The target is a selenoprotein W-related protein from Alicyclobacillus.

Target sequence: MADGVSLRIEYCTSCGFLSVAMRVAEELLNRYRSGIAKLVFVPHFGDGSFDVYLDDECIFSKHEQGRFPERMEICEILEPYIRLI

Starting nanobody, numbered sequentially along the chain: QVQLQESGGGLVQAGGSLRLSCAASGSNNSLNPNGWYRQAPGKQRELLASILNEKLKVYADSVKDRFTISRDNAKNTVYLQINSLKPEDTAVYYCNSLQKGPGEGRQEYWGQGTQVTVSS

The predicted pose of the binder on its target:
Amino acid sequence: MADGVSLRIEYCTSCGFLSVAMRVAEELLNRYRSGIAKLVFVPHFGDGSFDVYLDDECIFSKHEQGRFPERMEICEILEPYIRLI
Amino acid sequence: QVQLQESGGGLVQAGGSLRLSCAASGSNNSLNPNGWYRQAPGKQRELLASILNEKLKVYADSVKDRFTISRDNAKNTVYLQINSLKPEDTAVYYCNSLQKGPGEGRQEYWGQGTQVTVSS
Repeated sequence: MADGVSLRIEYCTSCGFLSVAMRVAEELLNRYRSGIAKLVFVPHFGDGSFDVYLDDECIFSKHEQGRFPERMEICEILEPYIRLI
Repeated sequence: QVQLQESGGGLVQAGGSLRLSCAASGSNNSLNPNGWYRQAPGKQRELLASILNEKLKVYADSVKDRFTISRDNAKNTVYLQINSLKPEDTAVYYCNSLQKGPGEGRQEYWGQGTQVTVSS
């Protein structure tokens, strides 16, 4: 991708997950700055979701992990991949 | 907790190919990043390839036309196909996995390595 990666956070806003979405977003933007071409938020209602996508591929799912991302965890997941881009 | 074991190395003539395997045991899921590295004697360890899933794979420029990373989630195994081998590819090859450990966040887990020796 010529101009950085695209990230998307889908979260159940009616469940109160906005604050976690904002924390993850701040971590990503602080760490990667211009390496992120866009960061998209998609609110969900009533489904308990929290999922993070890189270029439309899921890289973290609360459903699969049984928990929210921990501090800096999404950055940790991305680091080896981004190092080679 | 998580243990990684590489296999598939050996002695091969220049131009040959090998398929390296990295079997994981312990806690695992399909969203864990995996990587392959190598280290030749007297050199720094070099990242060769990283996989997040079958559609998110990247390679170091030095190997991108000869090496292919893949993963079989049902077998908890990551592969590195290494083709058109040259003597300069001689090294110990390591896999790693970035997985949730006992503490907070993710931790790197490494195998003990598999030797690849390419004769001219």

All structures and binding outcomes here are computed predictions, not measurements.

The first design combined the CDR3 mutations L98D, G105N and R106K, which likely disfavored complex formation strongly. In the starting nanobody, Leu98 packed on target Glu76, the Gly105 backbone hydrogen-bonded to target Glu70, and Arg106 formed a salt bridge with target Glu73. The variant had no reliable pose, though an aspartate facing a glutamate is a plausible liability. The starting nanobody remained the current lead.

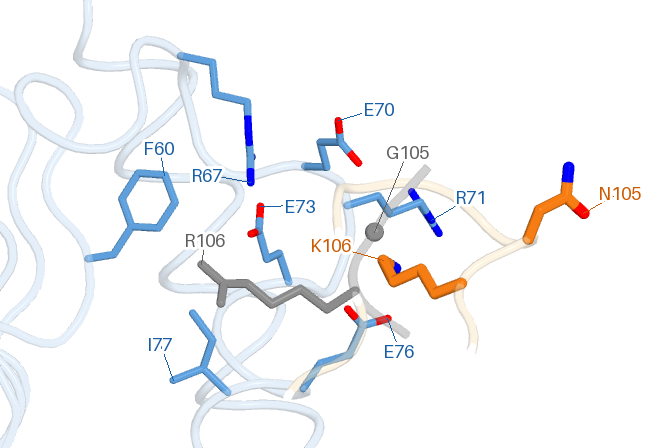
R106K and G105N laid onto the earlier pose near target Glu70, Glu73 and Glu76, with old side chains gray, new ones orange and target residues blue. The close-ups each come from a single predicted structure, whose polar contacts are dashed; the text counts only contacts that most of the models share.

The variant with E54S in CDR2 and E104R in CDR3, modelled with the target, was seemingly no different as a binder. Nanobody position 54 made no steady contact as either residue. Glu104 had lain against the like-charged target Glu70, but arginine only grazed that residue and formed no salt bridge. Neither mutation was kept.

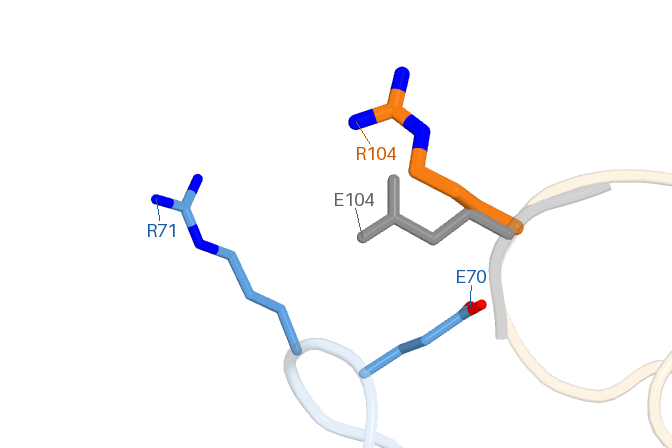
E104R beside target Glu70 and Arg71.

Combining S30R, E54S and R106L gave a stronger predicted binder, which became the current lead. In CDR1, Ser30 had scarcely reached target Glu64, whereas the longer, positive Arg30 formed a salt bridge with it. Leu106 gave up arginine's salt bridge to target Glu73 but packed on Glu73 and Glu76, kept the backbone hydrogen bond to Glu76, and removed a positive charge near target Arg67. Ser54 still made no steady contact. The new ion pair and the relief of repulsion may both have helped.

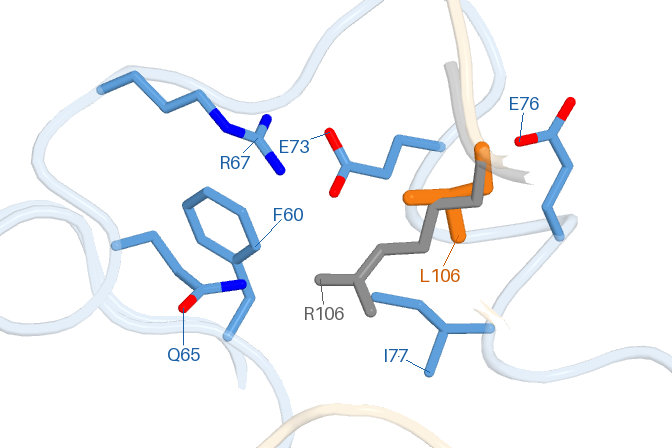
R106L among target Arg67, Glu73, Glu76 and Ile77.

N29M, P33K and G105H together were expected to weaken binding greatly, and were discarded. In the current lead, Asn29 hydrogen-bonded to target Gln65, Pro33 packed on target Ile77, and the Gly105 backbone bonded to target Glu70. No dependable pose emerged. Losing a polar partner for Gln65 or placing a charge against isoleucine could each have been costly.

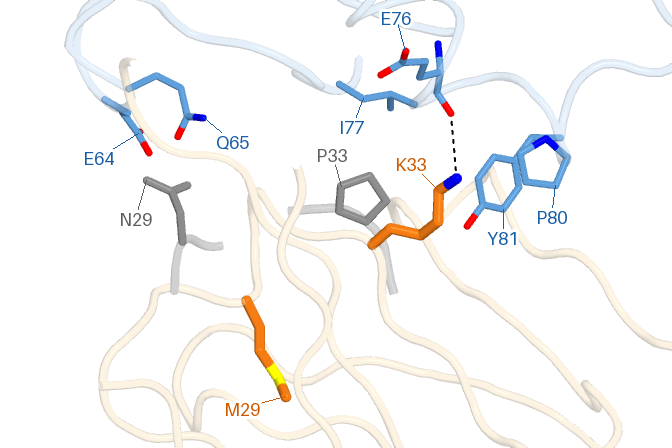
P33K and N29M with target Gln65, Ile77 and neighboring residues.

By the model's reckoning, the N53D, K57L and L98D variant bound far more weakly than the current lead. In CDR2, Asn53 had hydrogen-bonded to the backbone of target Cys58 and Lys57 had brushed target Tyr81, while Leu98 rested on target Pro80. The variant could not be placed with confidence. Adding two aspartates opposite an acidic surface may have been the problem.

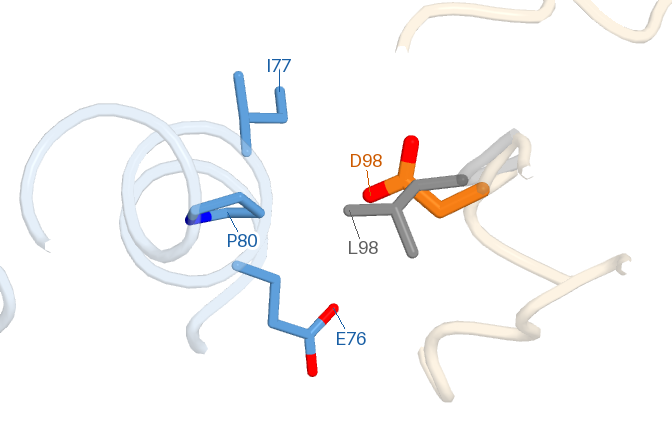
L98D laid onto the earlier pose near target Glu76, Ile77 and Pro80.

S50G, Y59L and G105H likely hindered complex formation severely. In CDR2, glycine retained only a trace of Ser50's packing on target Pro80, and position 59 stayed marginal beside target Leu84. His105 lost the backbone bond to target Glu70. The pose shifted, separating nanobody Asn29 and Arg30 from target Gln65 and Glu64, so the damage extended well beyond the mutated sites.

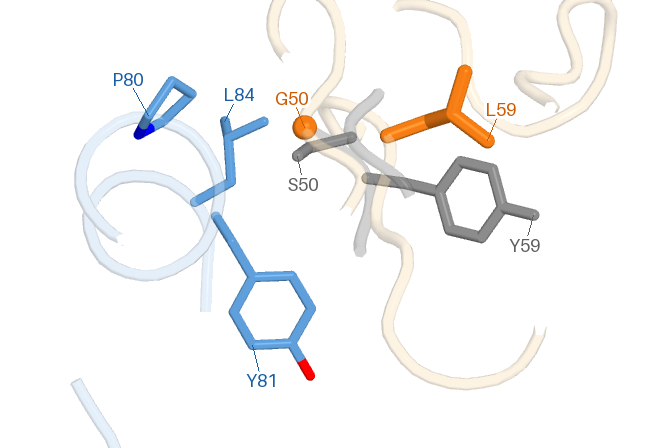
S50G and Y59L near target Pro80, Tyr81 and Leu84.

Modelled in the complex, the S50P and L106H variant appeared to be a much weaker binder. Pro50 packed on target Pro80 and Tyr81. His106 hydrogen-bonded to the backbone of target Arg71 but lacked leucine's backbone bond to Glu76. The nanobody again moved, losing its Asn29 and Arg30 interactions, and the new contacts apparently did not compensate. The current lead stood.

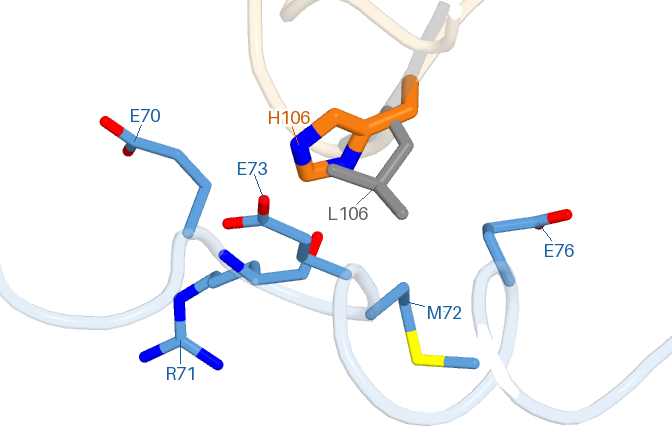
L106H near target Arg71, Glu73 and Glu76, with the old binder laid onto the new pose.

With L31F in CDR1 and V58A in CDR2, the nanobody was a stronger predicted binder, and this design became the current lead. Leu31 had packed along the target strand from Cys58 to Ser61 and on Glu64; the broader phenylalanine kept those contacts and reached Gln65. Ala58 still touched target Tyr81 and Leu84 but no longer Ile85. Nanobody Ser50 gained packing and a backbone hydrogen bond with target Tyr81, while Asn53 switched from target Cys58 to Glu57. Fuller coverage of the strand and a closer fit around Tyr81 are both possible explanations.

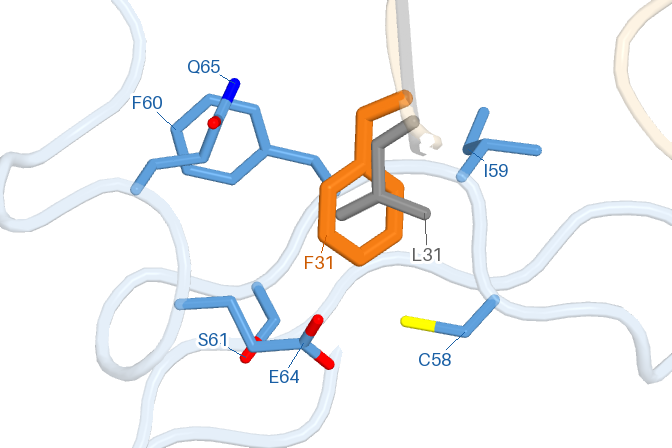
L31F with target Cys58 to Ser61, Glu64 and Gln65.

L98E with G105H was expected to weaken binding sharply. Glu98 left leucine's contact with target Pro80 and only skimmed the like-charged Glu76, while His105 again lost the bond to target Glu70. The pose shifted and the Asn29 and Arg30 interactions broke. Glycine can adopt backbone angles that other residues resist, which may matter at position 105.

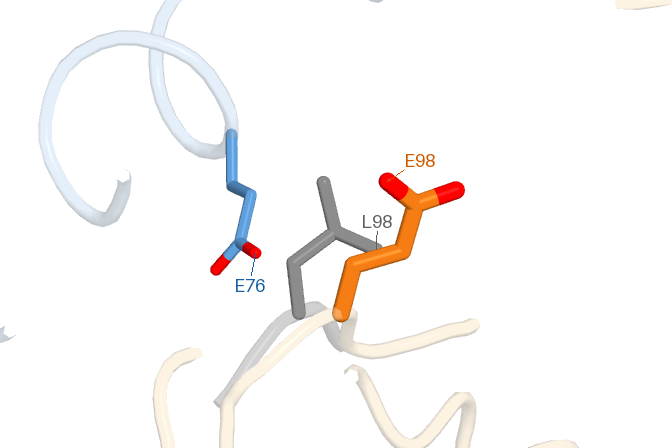
L98E near target Glu76, with the old binder laid onto the new pose.

The model judged the P33I, K57A and G101S variant a far weaker binder than the current lead. Ile33 packed on target Ile77 as proline had, position 57 remained peripheral, and CDR3 position 101 made no steady contact before or after. These contacts explain little, but nanobody Ser50 and Leu52 both lost their hold on target Tyr81, perhaps through altered loop shapes.

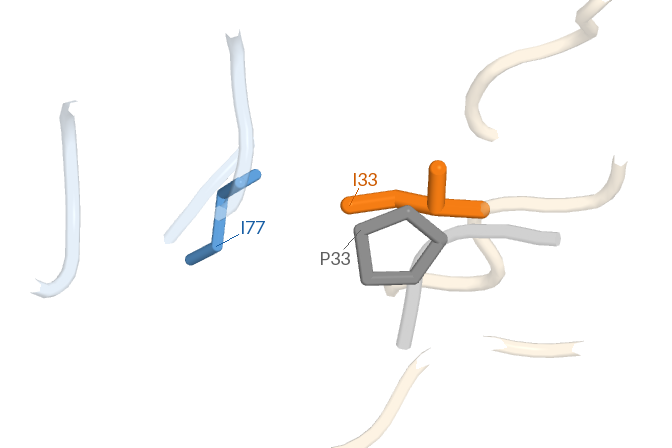
P33I beside target Ile77.

A58I and L106V likely disfavored the complex by a wide margin. Nanobody Ile58 added contact with target Ile85, yet Ser50 and Leu52 came away from target Tyr81. The shorter Val106 touched only target Glu76, losing leucine's packing on Glu73 and Ile77 and its backbone hydrogen bond. Extra bulk at one site and less reach at the other may both have hurt.

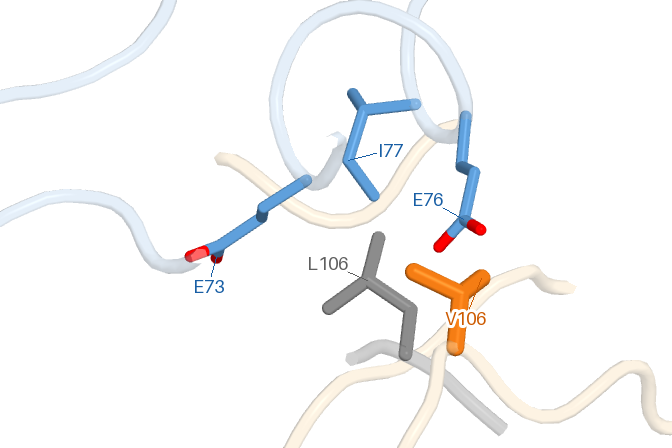
L106V near target Glu73, Glu76 and Ile77.

The modelled K55Y and L106K variant was seemingly a weaker binder. In CDR2, Tyr55 still packed on target Glu57 but could not replace lysine's salt bridge. Lys106 touched only target Glu76 and formed no ion pair despite its acidic surroundings. The neighboring Gly105 also lost its bond to target Glu70.

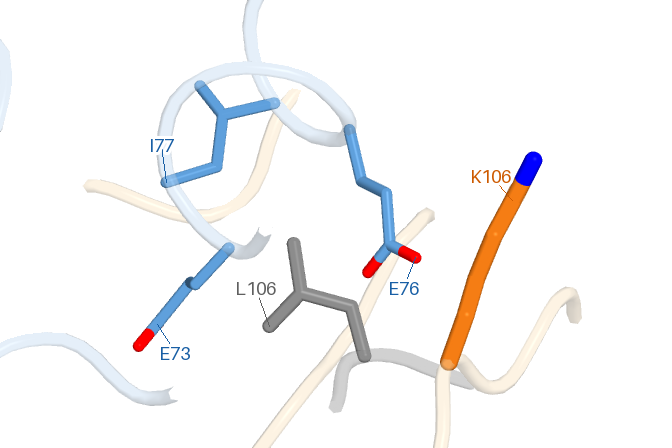
L106K near target Glu73, Glu76 and Ile77.

Relative to the current lead, R30Y, F31Y and E104N gave a weaker predicted binder. Tyr30 made no steady contact where arginine had paired with target Glu64, and Tyr31 lost phenylalanine's contacts with target Phe60 and Gln65. Asn104 gave up only glancing contacts, so the CDR1 losses seem the likelier cause.

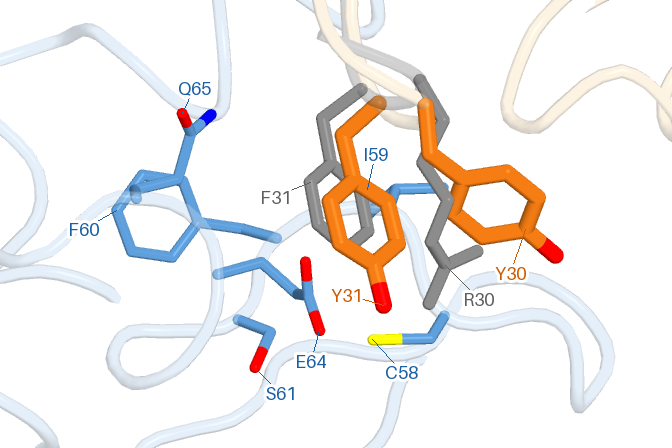
F31Y and R30Y near target Phe60, Glu64 and Gln65.

F31V with K57I was expected to reduce binding drastically. Val31 made none of phenylalanine's contacts, probably being too short to reach the target strand, while nanobody Ile57 barely met target Tyr81, like the lysine before it. The hydrogen bonds from nanobody Asn29 to target Gln65 and from Leu106 to target Glu76 also disappeared.

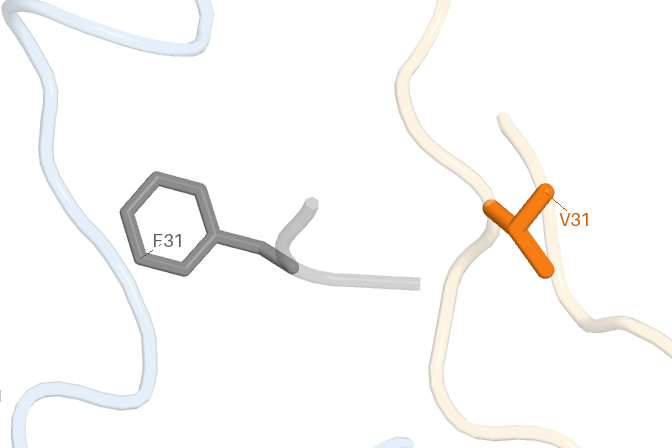
F31V, with the old binder laid onto the new pose and no target residue close enough to draw.

By the model's estimate, the F31Y, L56K and K57Q variant bound more weakly than the current lead. Tyr31 kept phenylalanine's packing and added a hydrogen bond to target Glu64. In CDR2, Lys56 kept leucine's contacts with target Leu54, Glu57 and Tyr81 and added a salt bridge to Asp55, while Gln57 stayed peripheral. Nanobody Ser50 lost its bond to target Tyr81. The contacts do not fully explain the result, but new polar bonds may fail to repay the cost of shedding water.

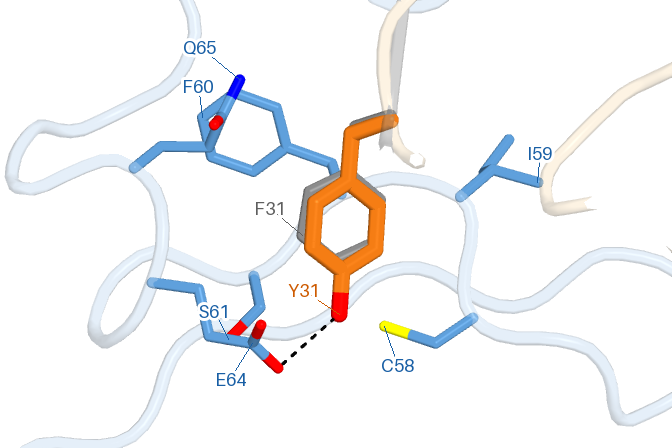
F31Y with target Cys58 to Ser61, Glu64 and Gln65.

R30S, A58Y and G103K likely impaired complex formation heavily. Ser30 lost the salt bridge to target Glu64, and Lys103 in CDR3 found no steady partner. Nanobody Tyr58 packed on target Pro80 and Tyr81 but left Leu84, and framework residue Leu47 lost its contacts with target Pro80, Arg83 and Leu84. The large ring may have crowded this helical patch.

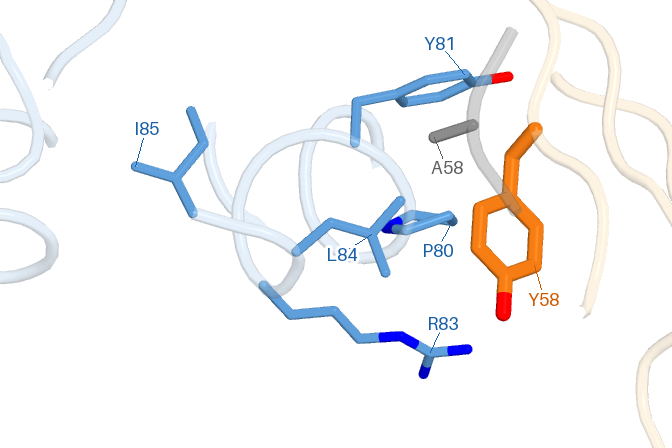
A58Y near target Pro80, Tyr81, Arg83 and Leu84.

In the modelled complex, the K57F and Y59M variant appeared to bind more weakly. Both positions remained at the fringe, beside target Tyr81 and Leu84 respectively. However, nanobody Ser50 lost its contacts with Tyr81, and Lys55 its salt bridge to target Glu57, suggesting an indirect effect on how CDR2 sat.

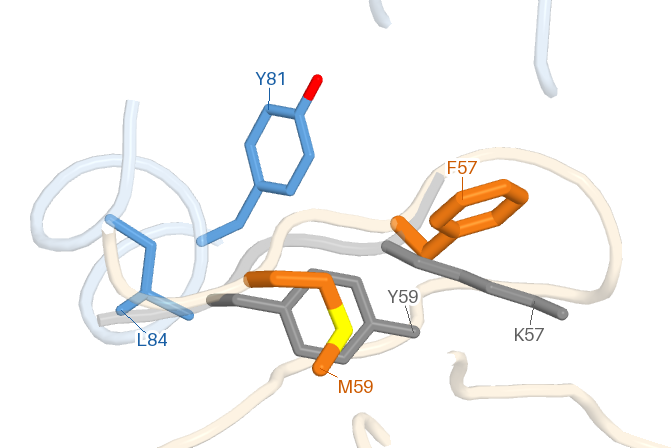
K57F and Y59M near target Tyr81 and Leu84.

F31Y, L56I and L106I were expected to weaken binding. Tyr31 and Ile56 touched the same target residues as their predecessors. Ile106, which branches closer to the backbone than leucine, kept only target Glu73, losing Ile77 and both the packing and the hydrogen bond at Glu76. Nanobody Ser50 and Leu52 also parted from target Tyr81. The current lead was retained.

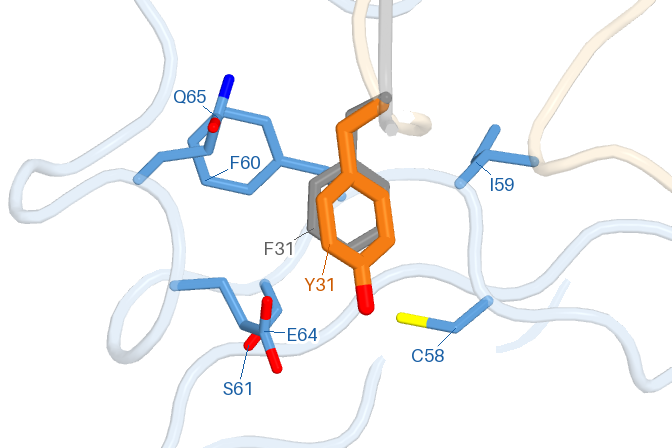
F31Y with target Cys58 to Ser61, Glu64 and Gln65.

The best design overall carried S30R, L31F, E54S, V58A and R106L. It had a confidently modelled interface and was predicted to bind far better than the starting nanobody.

Its sequence: QVQLQESGGGLVQAGGSLRLSCAASGSNNRFNPNGWYRQAPGKQRELLASILNSKLKAYADSVKDRFTISRDNAKNTVYLQINSLKPEDTAVYYCNSLQKGPGEGLQEYWGQGTQVTVSS

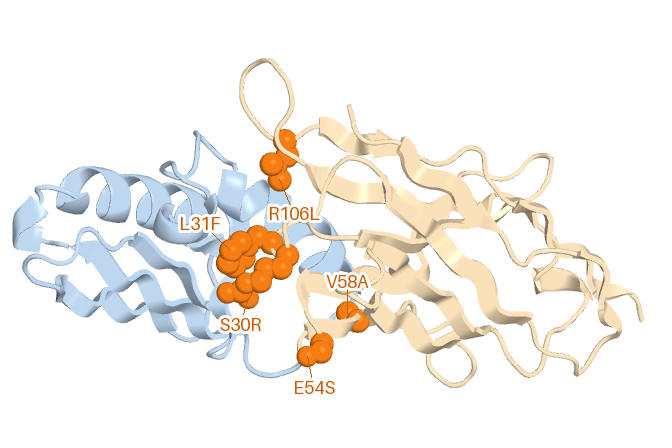
The final complex, with the target pale blue, the binder pale orange and side chains that differ from the start as orange spheres.

Because every design changed several residues, this target's preferences are inferences. Against the target's Cys58 to Gln65 stretch, the predictions favor phenylalanine at nanobody position 31, flanked by Arg30 for target Glu64 and Asn29 for target Gln65. Around target Pro80, Tyr81 and Leu84, they favor small residues at positions 50 (serine) and 58 (alanine), with leucines at 47, 52, 56 and 98. Nanobody Asn53 and Lys55 supply polar partners for target Glu57, and Pro33 covers target Ile77. In CDR3, the favored arrangement has Lys100 and the Gly105 backbone engaging target Glu70, and Leu106 spanning target Glu73, Glu76 and Ile77.

The predictions argue against acidic residues at nanobody position 98, replacing Gly105, valine or tyrosine in place of Phe31, bulk at 58, and lysine, histidine or beta-branched residues at 106. Even the peripheral positions 57 and 59 changed only in designs with weaker predicted binding, so a residue with little target contact should not be assumed free to vary.